Antibody Fv variants against the Ig-like domain of endoglucanase C

An aspartate on a target loop, flanked by antibody arginines, marks this site on the Ig-like domain of endoglucanase C from Cellulomonas fimi. The binder is an antibody Fv. All structures and outcomes here are computed, so they predict binding and do not measure it.

Target sequence: TAPVVTRQPVDATVALGADATFTAEASGVPAPTVRWQVRAGRGWKDVAGATGTTLTVRATARTDGTRYRAVFTNAAGSVESAVVRLTVE

Starting design: VH: EVQLVESGGGLVQPGGSLRLSCAASGFTSDRLFNHWVRQSPGKGLEWVARIPTRGIFTRYADSVKGRFTISADTSKNTAYLQMNSLRAEDTAIYYCSRSSPTPPLYLEYWGQGTLVTVSS VL: DIQMTQSPILLSASVGDRVTITCRASQDILNDVAWYQQRTNGSPRLLIYSANRLASGVPSRFSGSRSGTDFTLTISSLQPEDIADYYCQQDFNGLMTFGAGTKVEIK

This is the structural model for those sequences.
């Protein structure tokens, strides 16, 4: 069966220098793989090495306001999570 | 009843300095962002700077970087804007505003504004 | 910078009219748009956030919508107290920018 998101990630507001975590889960047969994407300009770019259900991002001046989503894929299809935002305080 | 009250505006010569204050009262959350937004005569709104009530990360508009400093005193529930090297184009009504730190970061609370005039 | 192009600059309408104000973003900004009302000698007041969510205490005649990079504020039946300037604002990249404003008046 095609992937279906079963746990959506949520926005994170964390202190400068701390790590923010985003978690997403999906069902599907075969079990879907995950990759995370970051908004880059007008499109989405894969976050290197981010293939687990939890994405960790360090809160910095560069990452303030950045947006992420998870993409779940199996042989039957793909689905995207909700888009979330990192806010640094 | 939540309230934001700006003070410290006035007439200042180009190159001068001025410090604005924003006193907050009635807020039940201690986790918010303080913002300054200005409105020039004949122009629209321009966001200037923000500082959290908890934390240290500040952000500034490019037009004021290096000249303005936003700060806060959490014990007095007051935010400040130190404005140095003032220019005629800094003439505006300066509003303080507050937003939740949880998106959306839209400007839900506004003070009455304080007028800064930069003129010879 | 993300630019918000707001139109019209001036809108004259009669009491009871449906009024529409538009902002176009210079890039895709998802739903990260707010709308503000500012009456003469007043401070801005949040009307709409997240493109289409009504802020607390705002009359239901106000609504917002998005089509791509075009965002619309609608007043379904204009009232005399709606005479004001209206501004759109984006917060997609943490560096907020505002539209130039729309003056709404009764003809």
């Amino acid at each position: 069966t095609a992937p279906v998101v079963t746990r959506q990630p949520v926005d994170a507001t964390v202190a400068l220098g701390a790590d923010a975590t985003f978690t997403a889960e999906a069902s599907g047969v075969p079990a879907p793989t995950v990759r995370w994407q970051v908004r880059a300009g007008r499109g989405w770019k894969d976050v290197a090495g981010a293939t687990g259900t939890t994405l960790t991002v360090r809160a910095t001046a560069r990452t303030d306001g950045t947006r992420y989503r998870a993409v779940f894929t199996n042989a039957a299809g793909s689905v995207e999570s909700a888009v979330v935002r990192l806010t640094v305080e | 009843e939540v309230q934001l009250v700006e003070s410290g505006g006035g007439l200042v010569q180009p190159g001068g300095s001025l410090r604005l204050s924003c006193a907050a009262s009635g807020f039940t959350s201690d986790r918010l962002f303080n913002h300054w937004v200005r409105q020039s005569p004949g122009k629209g709104l321009e966001w200037v700077a923000r500082i959290p009530t908890r934390g240290i990360f500040t952000r500034y508009a490019d037009s004021v970087k290096g000249r303005f400093t936003i700060s806060a005193d959490t014990s007095k529930n007051t935010a400040y804007l130190q404005m140095n090297s003032l220019r005629a184009e800094d003439t505006a009504i300066y509003y303080c505003s507050r937003s939740s730190p949880t998106p959306p970061l839209y400007l839900e609370y506004w003070g009455q504004g304080t007028l800064v005039t930069v003129s010879s | 910078d993300i630019q918000m192009t707001q139109s019209p600059i001036l809108l004259s309408a009669s009491v009871g009219d449906r009024v529409t104000i538009t902002c176009r973003a210079s890039q895709d900004i998802l739903n990260d748009v707010a709308w503000y009302q500012q009456r003469t000698n007043g401070s801005p007041r949040l009307l709409i956030y997240s493109a289409n969510r009504l802020a607390s205490g705002v009359p239901s005649r106000f609504s917002g919508s998005r089509s791509g990079t075009d965002f619309t504020l609608t007043i379904s039946s204009l009232q005399p107290e709606d005479i004001a300037d209206y501004y759109c604002q984006q917060d997609f990249n943490g560096l907020m920018t505002f539209g130039a404003g729309t003056k709404v008046e009764i003809k």

Numbering runs sequentially along each chain. Binder residues carry VH or VL, and all others belong to the target. At the start, VH covers the loop aspartate D64 and the strand ending at E89, while VL faces R39, R42, R67 and R85. Each variant is built on the running best, initially the starting design, and compared with it.

1. VH T102S removes a methyl group from a CDR-H3 residue that only grazes target T13. Predicted affinity is essentially unchanged, and the threonine stays. Serine brushes T13 just as lightly, so the methyl probably contributes little.

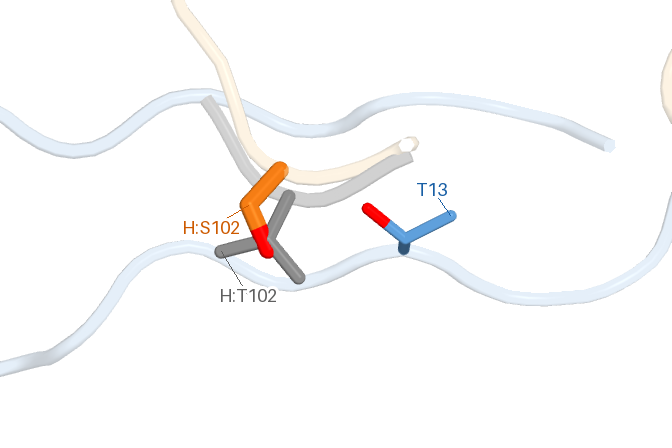
VH T102S beside target T13, with the old side chain in gray, the new one in orange and target residues in blue. Here and below, any dashes link polar atoms that lie close in one sampled model; the text follows the consensus of the predictions, so the two can differ.

2. VH F57L shrinks a CDR-H2 side chain that lies against target L16, A61, D64, V88 and E89. The substitution is predicted to be harmless, but is not adopted. Leucine keeps A61, D64 and V88. VH R59 gains a hydrogen bond to the A61 backbone while VH R31 loses its bond to the T13 backbone, so the changes may cancel.

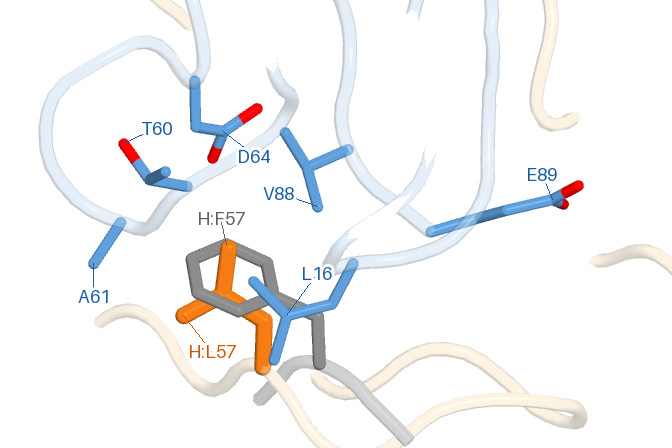
VH F57L with target L16, T60, A61, D64, V88 and E89.

3. VH R50Y replaces a CDR-H2 arginine that forms a salt bridge with target D64. Predicted affinity falls sharply, and the variant is dropped. The model cannot place it reliably, so its contacts are unknown. Losing the positive charge opposite D64 is the likely cause.

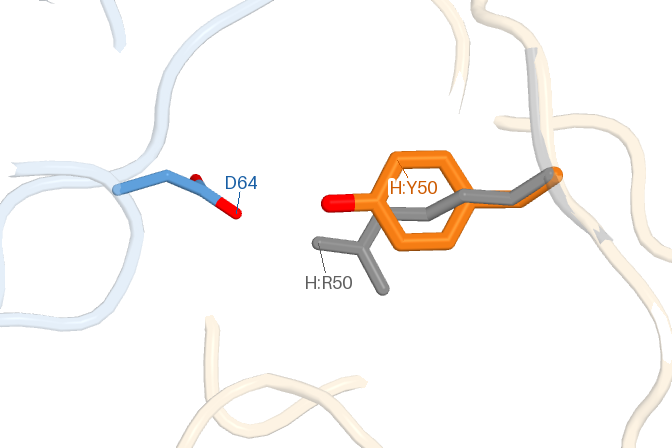
VH R50Y near target D64, with the variant laid onto the earlier design's pose.

4. VL F92L alters a CDR-L3 residue that rests on target R67 and hydrogen-bonds to it through the backbone. The modelled interface holds steady, and phenylalanine stays. Leucine preserves both interactions, suggesting that the aromatic ring is dispensable.

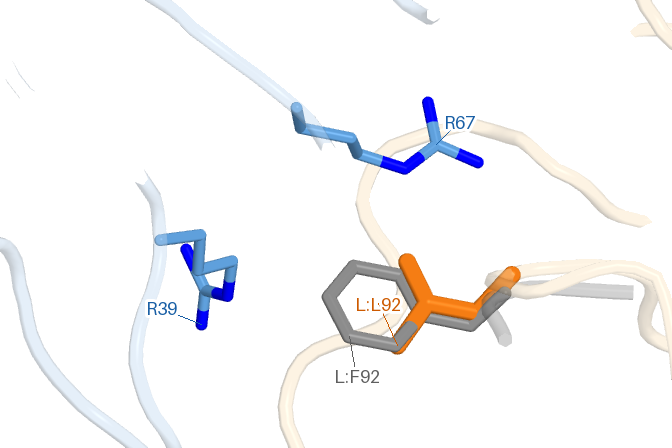
VL F92L with target R39 and R67.

5. VH F33I exchanges a CDR-H1 ring, packed against target T87 and E89, for a branched aliphatic side chain. The result is a large predicted loss, and the variant is discarded. No dependable binding arrangement emerges. Isoleucine is also hydrophobic, so the ring's reach or flat shape may be what this strand requires.

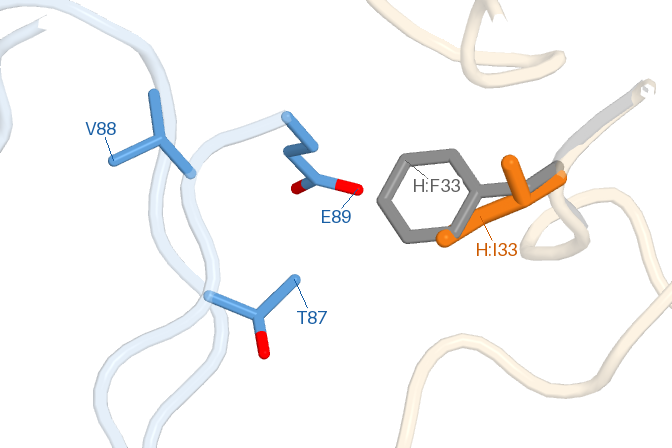
VH F33I with target T87, V88 and E89.

6. VH R59Y removes the other CDR-H2 arginine paired with target D64. Predicted affinity decreases, and the arginine is retained. Tyrosine finds no lasting contact with the target, although VH P103 picks up T87. The lost charge pairing probably explains the decline, which is milder than at VH position 50.

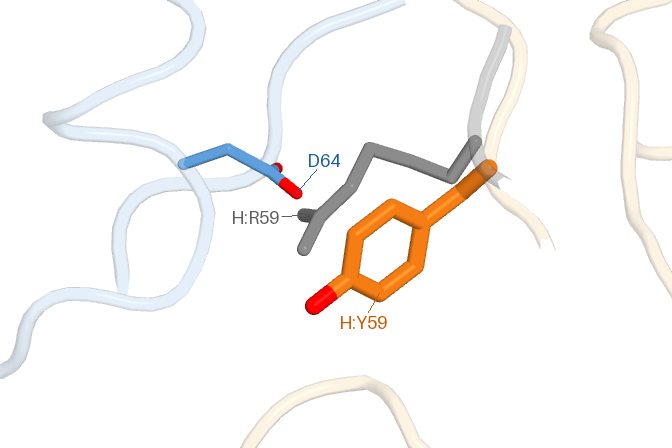
VH R59Y near target D64.

7. VH R50I puts a shorter, nonpolar side chain in place of the arginine bridging to target D64. The modelled interface deteriorates severely, and the running best stands. The complex is too uncertain to read contacts from. Like tyrosine, isoleucine has no charge to offer the carboxylate, which may account for both results.

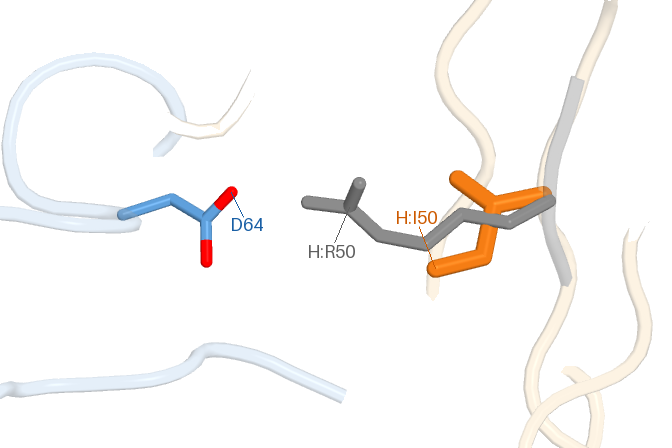
VH R50I near target D64, with the variant superposed on the earlier design's pose.

8. VH P101V changes a CDR-H3 proline whose backbone hydrogen-bonds to target T13. Predicted affinity rises, and this variant becomes the running best. Valine keeps the bond and also packs against T13. That closer nonpolar fit seems to outweigh the loss of the VH R31 bond to the T13 backbone and of VH F33 packing on E89.

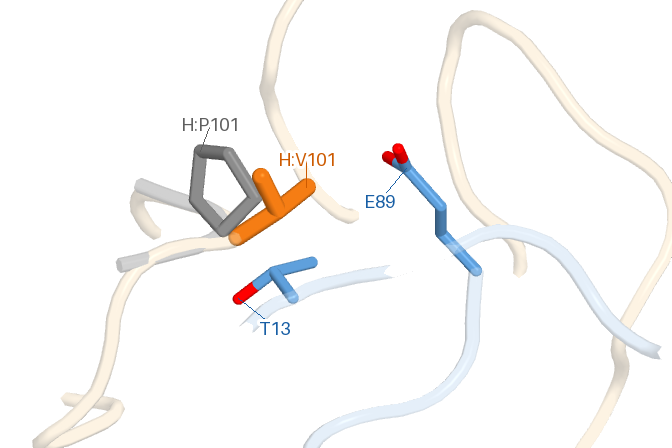
VH P101V with target T13 and E89.

9. VH F57L returns, now alongside VH V101, replacing the ring that spans target L16, A61, D64, V88 and E89. This time the modelled interface improves, and leucine is carried forward. It again covers A61, D64 and V88, while VH V101 now reaches E89. The smaller side chain may let the valine settle against the target, which would explain why the same substitution was neutral alongside proline.

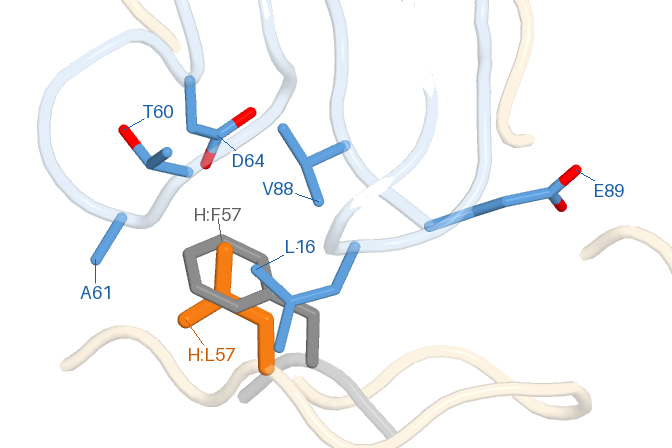
VH F57L, in the VH V101 background, with target L16, T60, A61, D64, V88 and E89.

10. VH P52N introduces an amide at a CDR-H2 proline that sits against target E89. It is predicted to be very harmful and is set aside. Asparagine keeps the packing and adds a hydrogen bond to the E89 backbone, while VH P103 trades D11 for T87. These contacts do not explain the loss; proline may be needed to shape the loop.

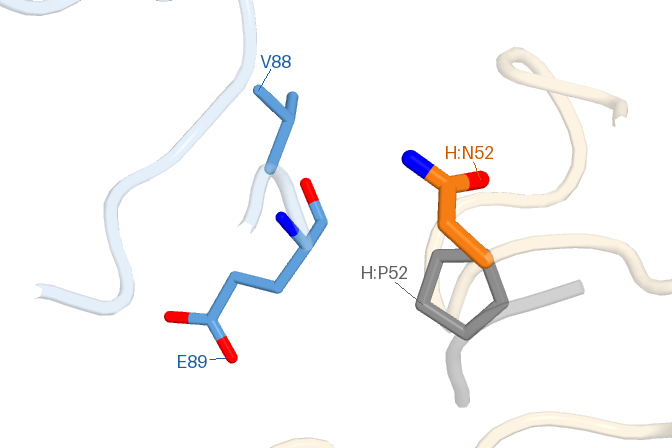
VH P52N with target V88 and E89.

11. VL G94N adds a side chain to a CDR-L3 glycine that just skims target R85. There is no clear predicted gain or loss, so glycine remains. Asparagine hydrogen-bonds to the D64 backbone, VH R59 bonds to the A61 backbone, and VH P103 shifts from D11 to T87. The new bonds may do little more than repay the cost of displacing water.

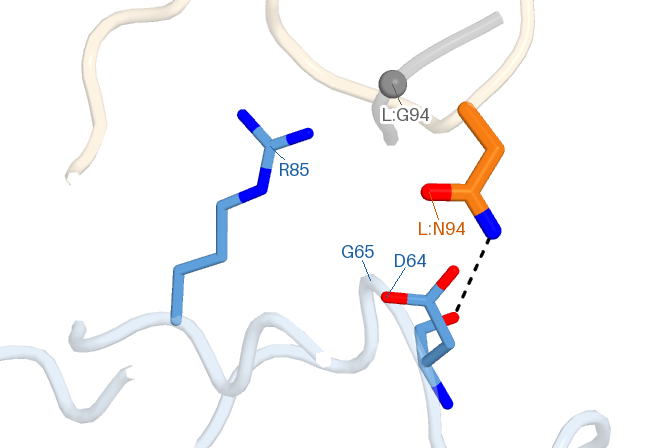
VL G94N with target D64, G65 and R85.

12. VH R50F sets a plain aromatic ring where arginine pairs with target D64. Predicted affinity drops steeply, and the variant is not kept. Again the model finds no trustworthy placement. The improvements elsewhere apparently cannot compensate for the missing charge.

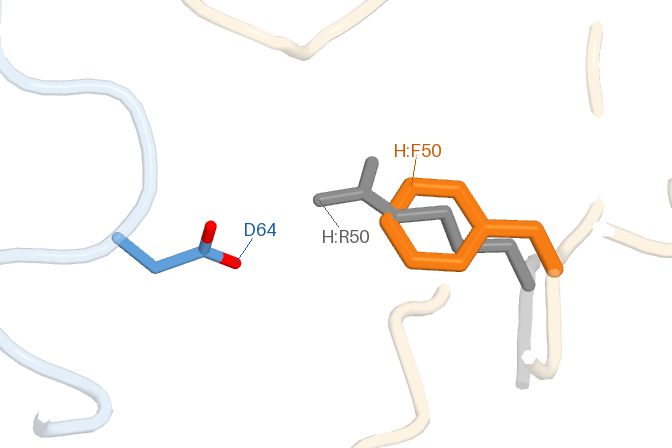
VH R50F near target D64.

13. VH R50Y is tried on the running best, which now carries VH V101 and VH L57 and retains the arginine's salt bridge to target D64. A large predicted loss follows, and arginine stays. Here tyrosine does hydrogen-bond to D64. A neutral donor therefore seems a poor substitute for a positive charge, consistent with every replacement at this position.

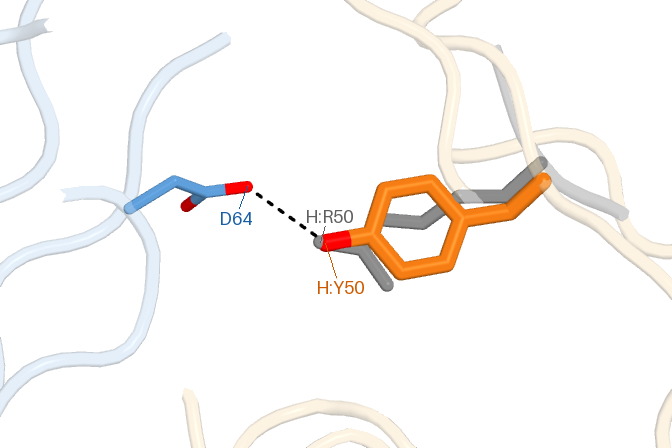
VH R50Y with target D64.

14. VL D32W swaps a CDR-L1 aspartate, salt-bridged to target R67, for a large aromatic residue. Predicted affinity increases, making this the running best. Tryptophan packs against R67 and R85. VL Q27 and the VL D28 backbone gain hydrogen bonds to R39, and VH P103 adds T87. An indole can cover arginine's aliphatic stem and form cation–π interactions, which plausibly outweighs an exposed salt bridge.

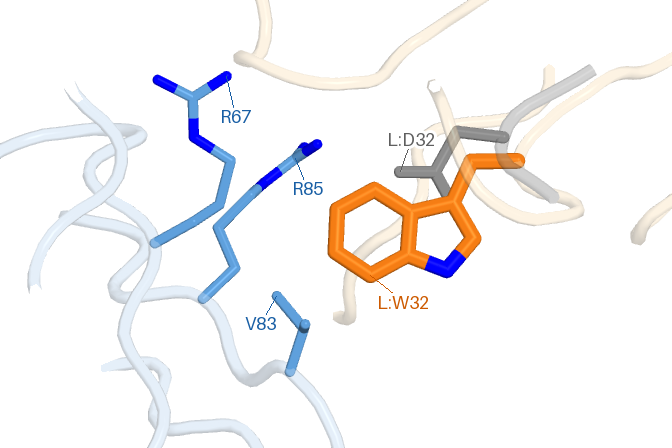
VL D32W with target R67, V83 and R85.

15. VH P104D places a negative charge at a CDR-H3 proline in glancing contact with target R85. The modelled interface deteriorates markedly, and proline is retained. Aspartate forms no stable contact, despite the nearby arginine. The VH P103 backbone gains a bond to R85, but VH V101 leaves E89, VH P103 leaves T87 and VL Q27 loses R39. The proline probably holds its neighbours in position.

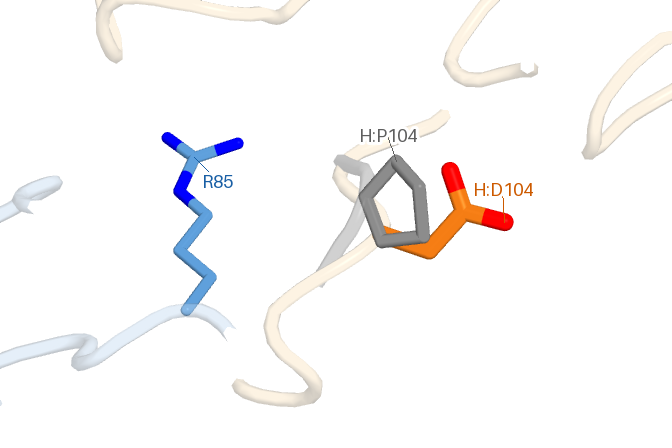
VH P104D near target R85.

16. VH L57S puts a small polar residue in place of the leucine covering target A61, D64 and V88. Predicted affinity stays about level, and leucine is kept. Serine touches V88 and E89, while VH V101 loses E89 and VH R59 loses its salt bridge to D64. The contacts do not explain this tolerance, and they suggest that neither of those lost interactions is always needed.

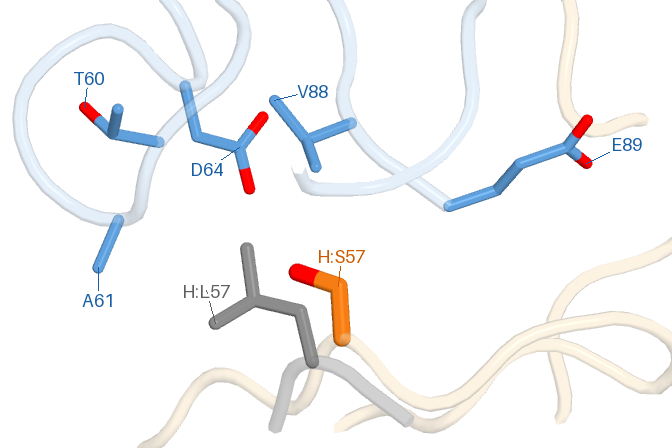
VH L57S with target T60, A61, D64, V88 and E89.

17. VH P103E replaces the CDR-H3 proline nestled among target D11, R85 and T87. Predicted affinity falls heavily, and the variant is dropped. Glutamate holds no persistent contact. VH P104 and VH L105 pick up T87 and R85 respectively, but the VL D91 and VL F92 backbones lose their bonds to R85, and VL Q27 loses R39. A looser loop and repulsion from D11 could both contribute.

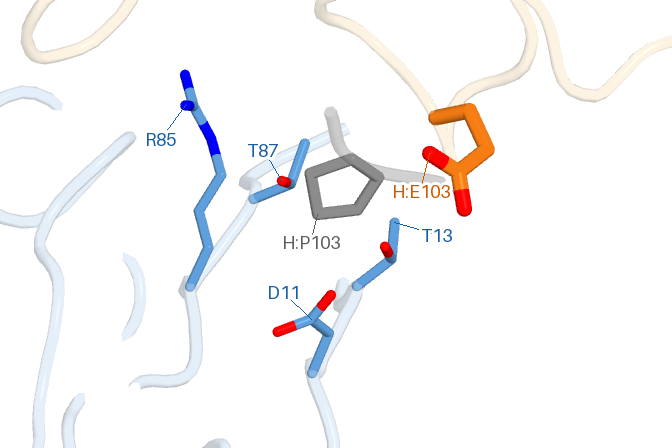
VH P103E with target D11, T13, R85 and T87.

18. VL N93H changes a CDR-L3 residue at the fringe of target G65, R67 and R85. It is predicted to be harmless, with no advantage, so asparagine stays. Histidine is equally peripheral, which probably explains the result; the only addition is VH R59 packing against D64.

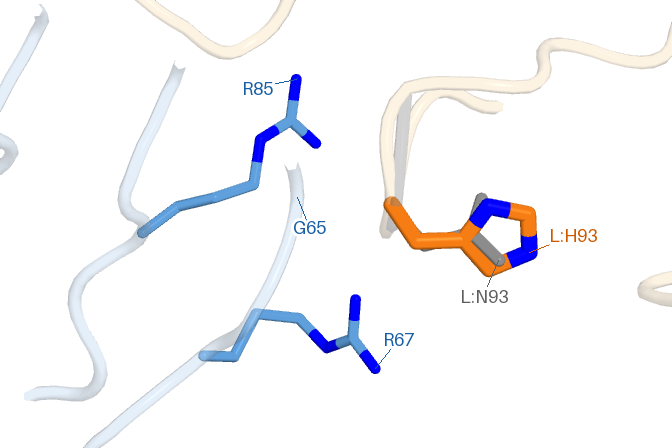
VL N93H with target G65, R67 and R85.

The best design overall is variant 14, carrying VH P101V, VH F57L and VL D32W. Its interface is modelled with confidence and represents a large predicted gain over the start.

Final design: VH: EVQLVESGGGLVQPGGSLRLSCAASGFTSDRLFNHWVRQSPGKGLEWVARIPTRGILTRYADSVKGRFTISADTSKNTAYLQMNSLRAEDTAIYYCSRSSVTPPLYLEYWGQGTLVTVSS VL: DIQMTQSPILLSASVGDRVTITCRASQDILNWVAWYQQRTNGSPRLLIYSANRLASGVPSRFSGSRSGTDFTLTISSLQPEDIADYYCQQDFNGLMTFGAGTKVEIK

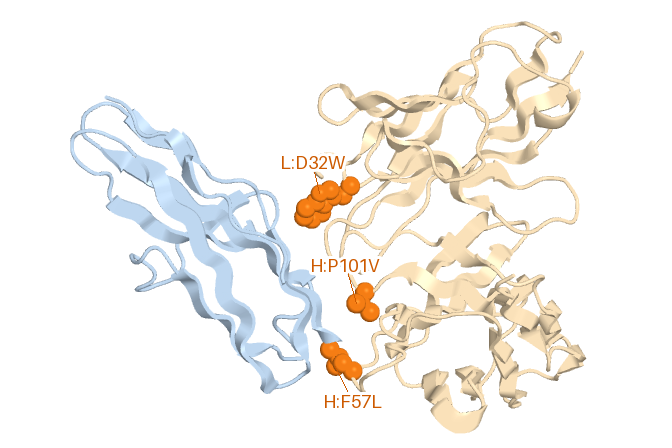
The whole final complex, with the target in pale blue, the binder in pale orange and side chains that differ from the start as orange spheres.

The predictions favor a positive charge opposite target D64, above all arginine at VH 50, with arginine at VH 59 in a supporting role. Along the target's last strand they favor phenylalanine at VH 33 against T87 and proline at VH 52 against E89. Valine at VH 101 suits T13, adding packing to a backbone hydrogen bond. Prolines at VH 103 and VH 104 are preferred beside R85. Over target R67 and R85, tryptophan at VL 32 is favored over aspartate, next to the untested salt bridge from VL D91 to R85.

There is more freedom elsewhere. VH 57 favors leucine over phenylalanine once VH V101 is present, and tolerates serine. VH 102 and VL 92, 93 and 94 each accept the one substitution tried. The predictions argue against neutral replacements for the arginines facing D64, isoleucine for the VH 33 ring, asparagine for the VH 52 proline, and acidic residues for the prolines at VH 103 and VH 104. On this target, a new hydrogen bond or a nearby opposite charge is not enough by itself to raise predicted affinity.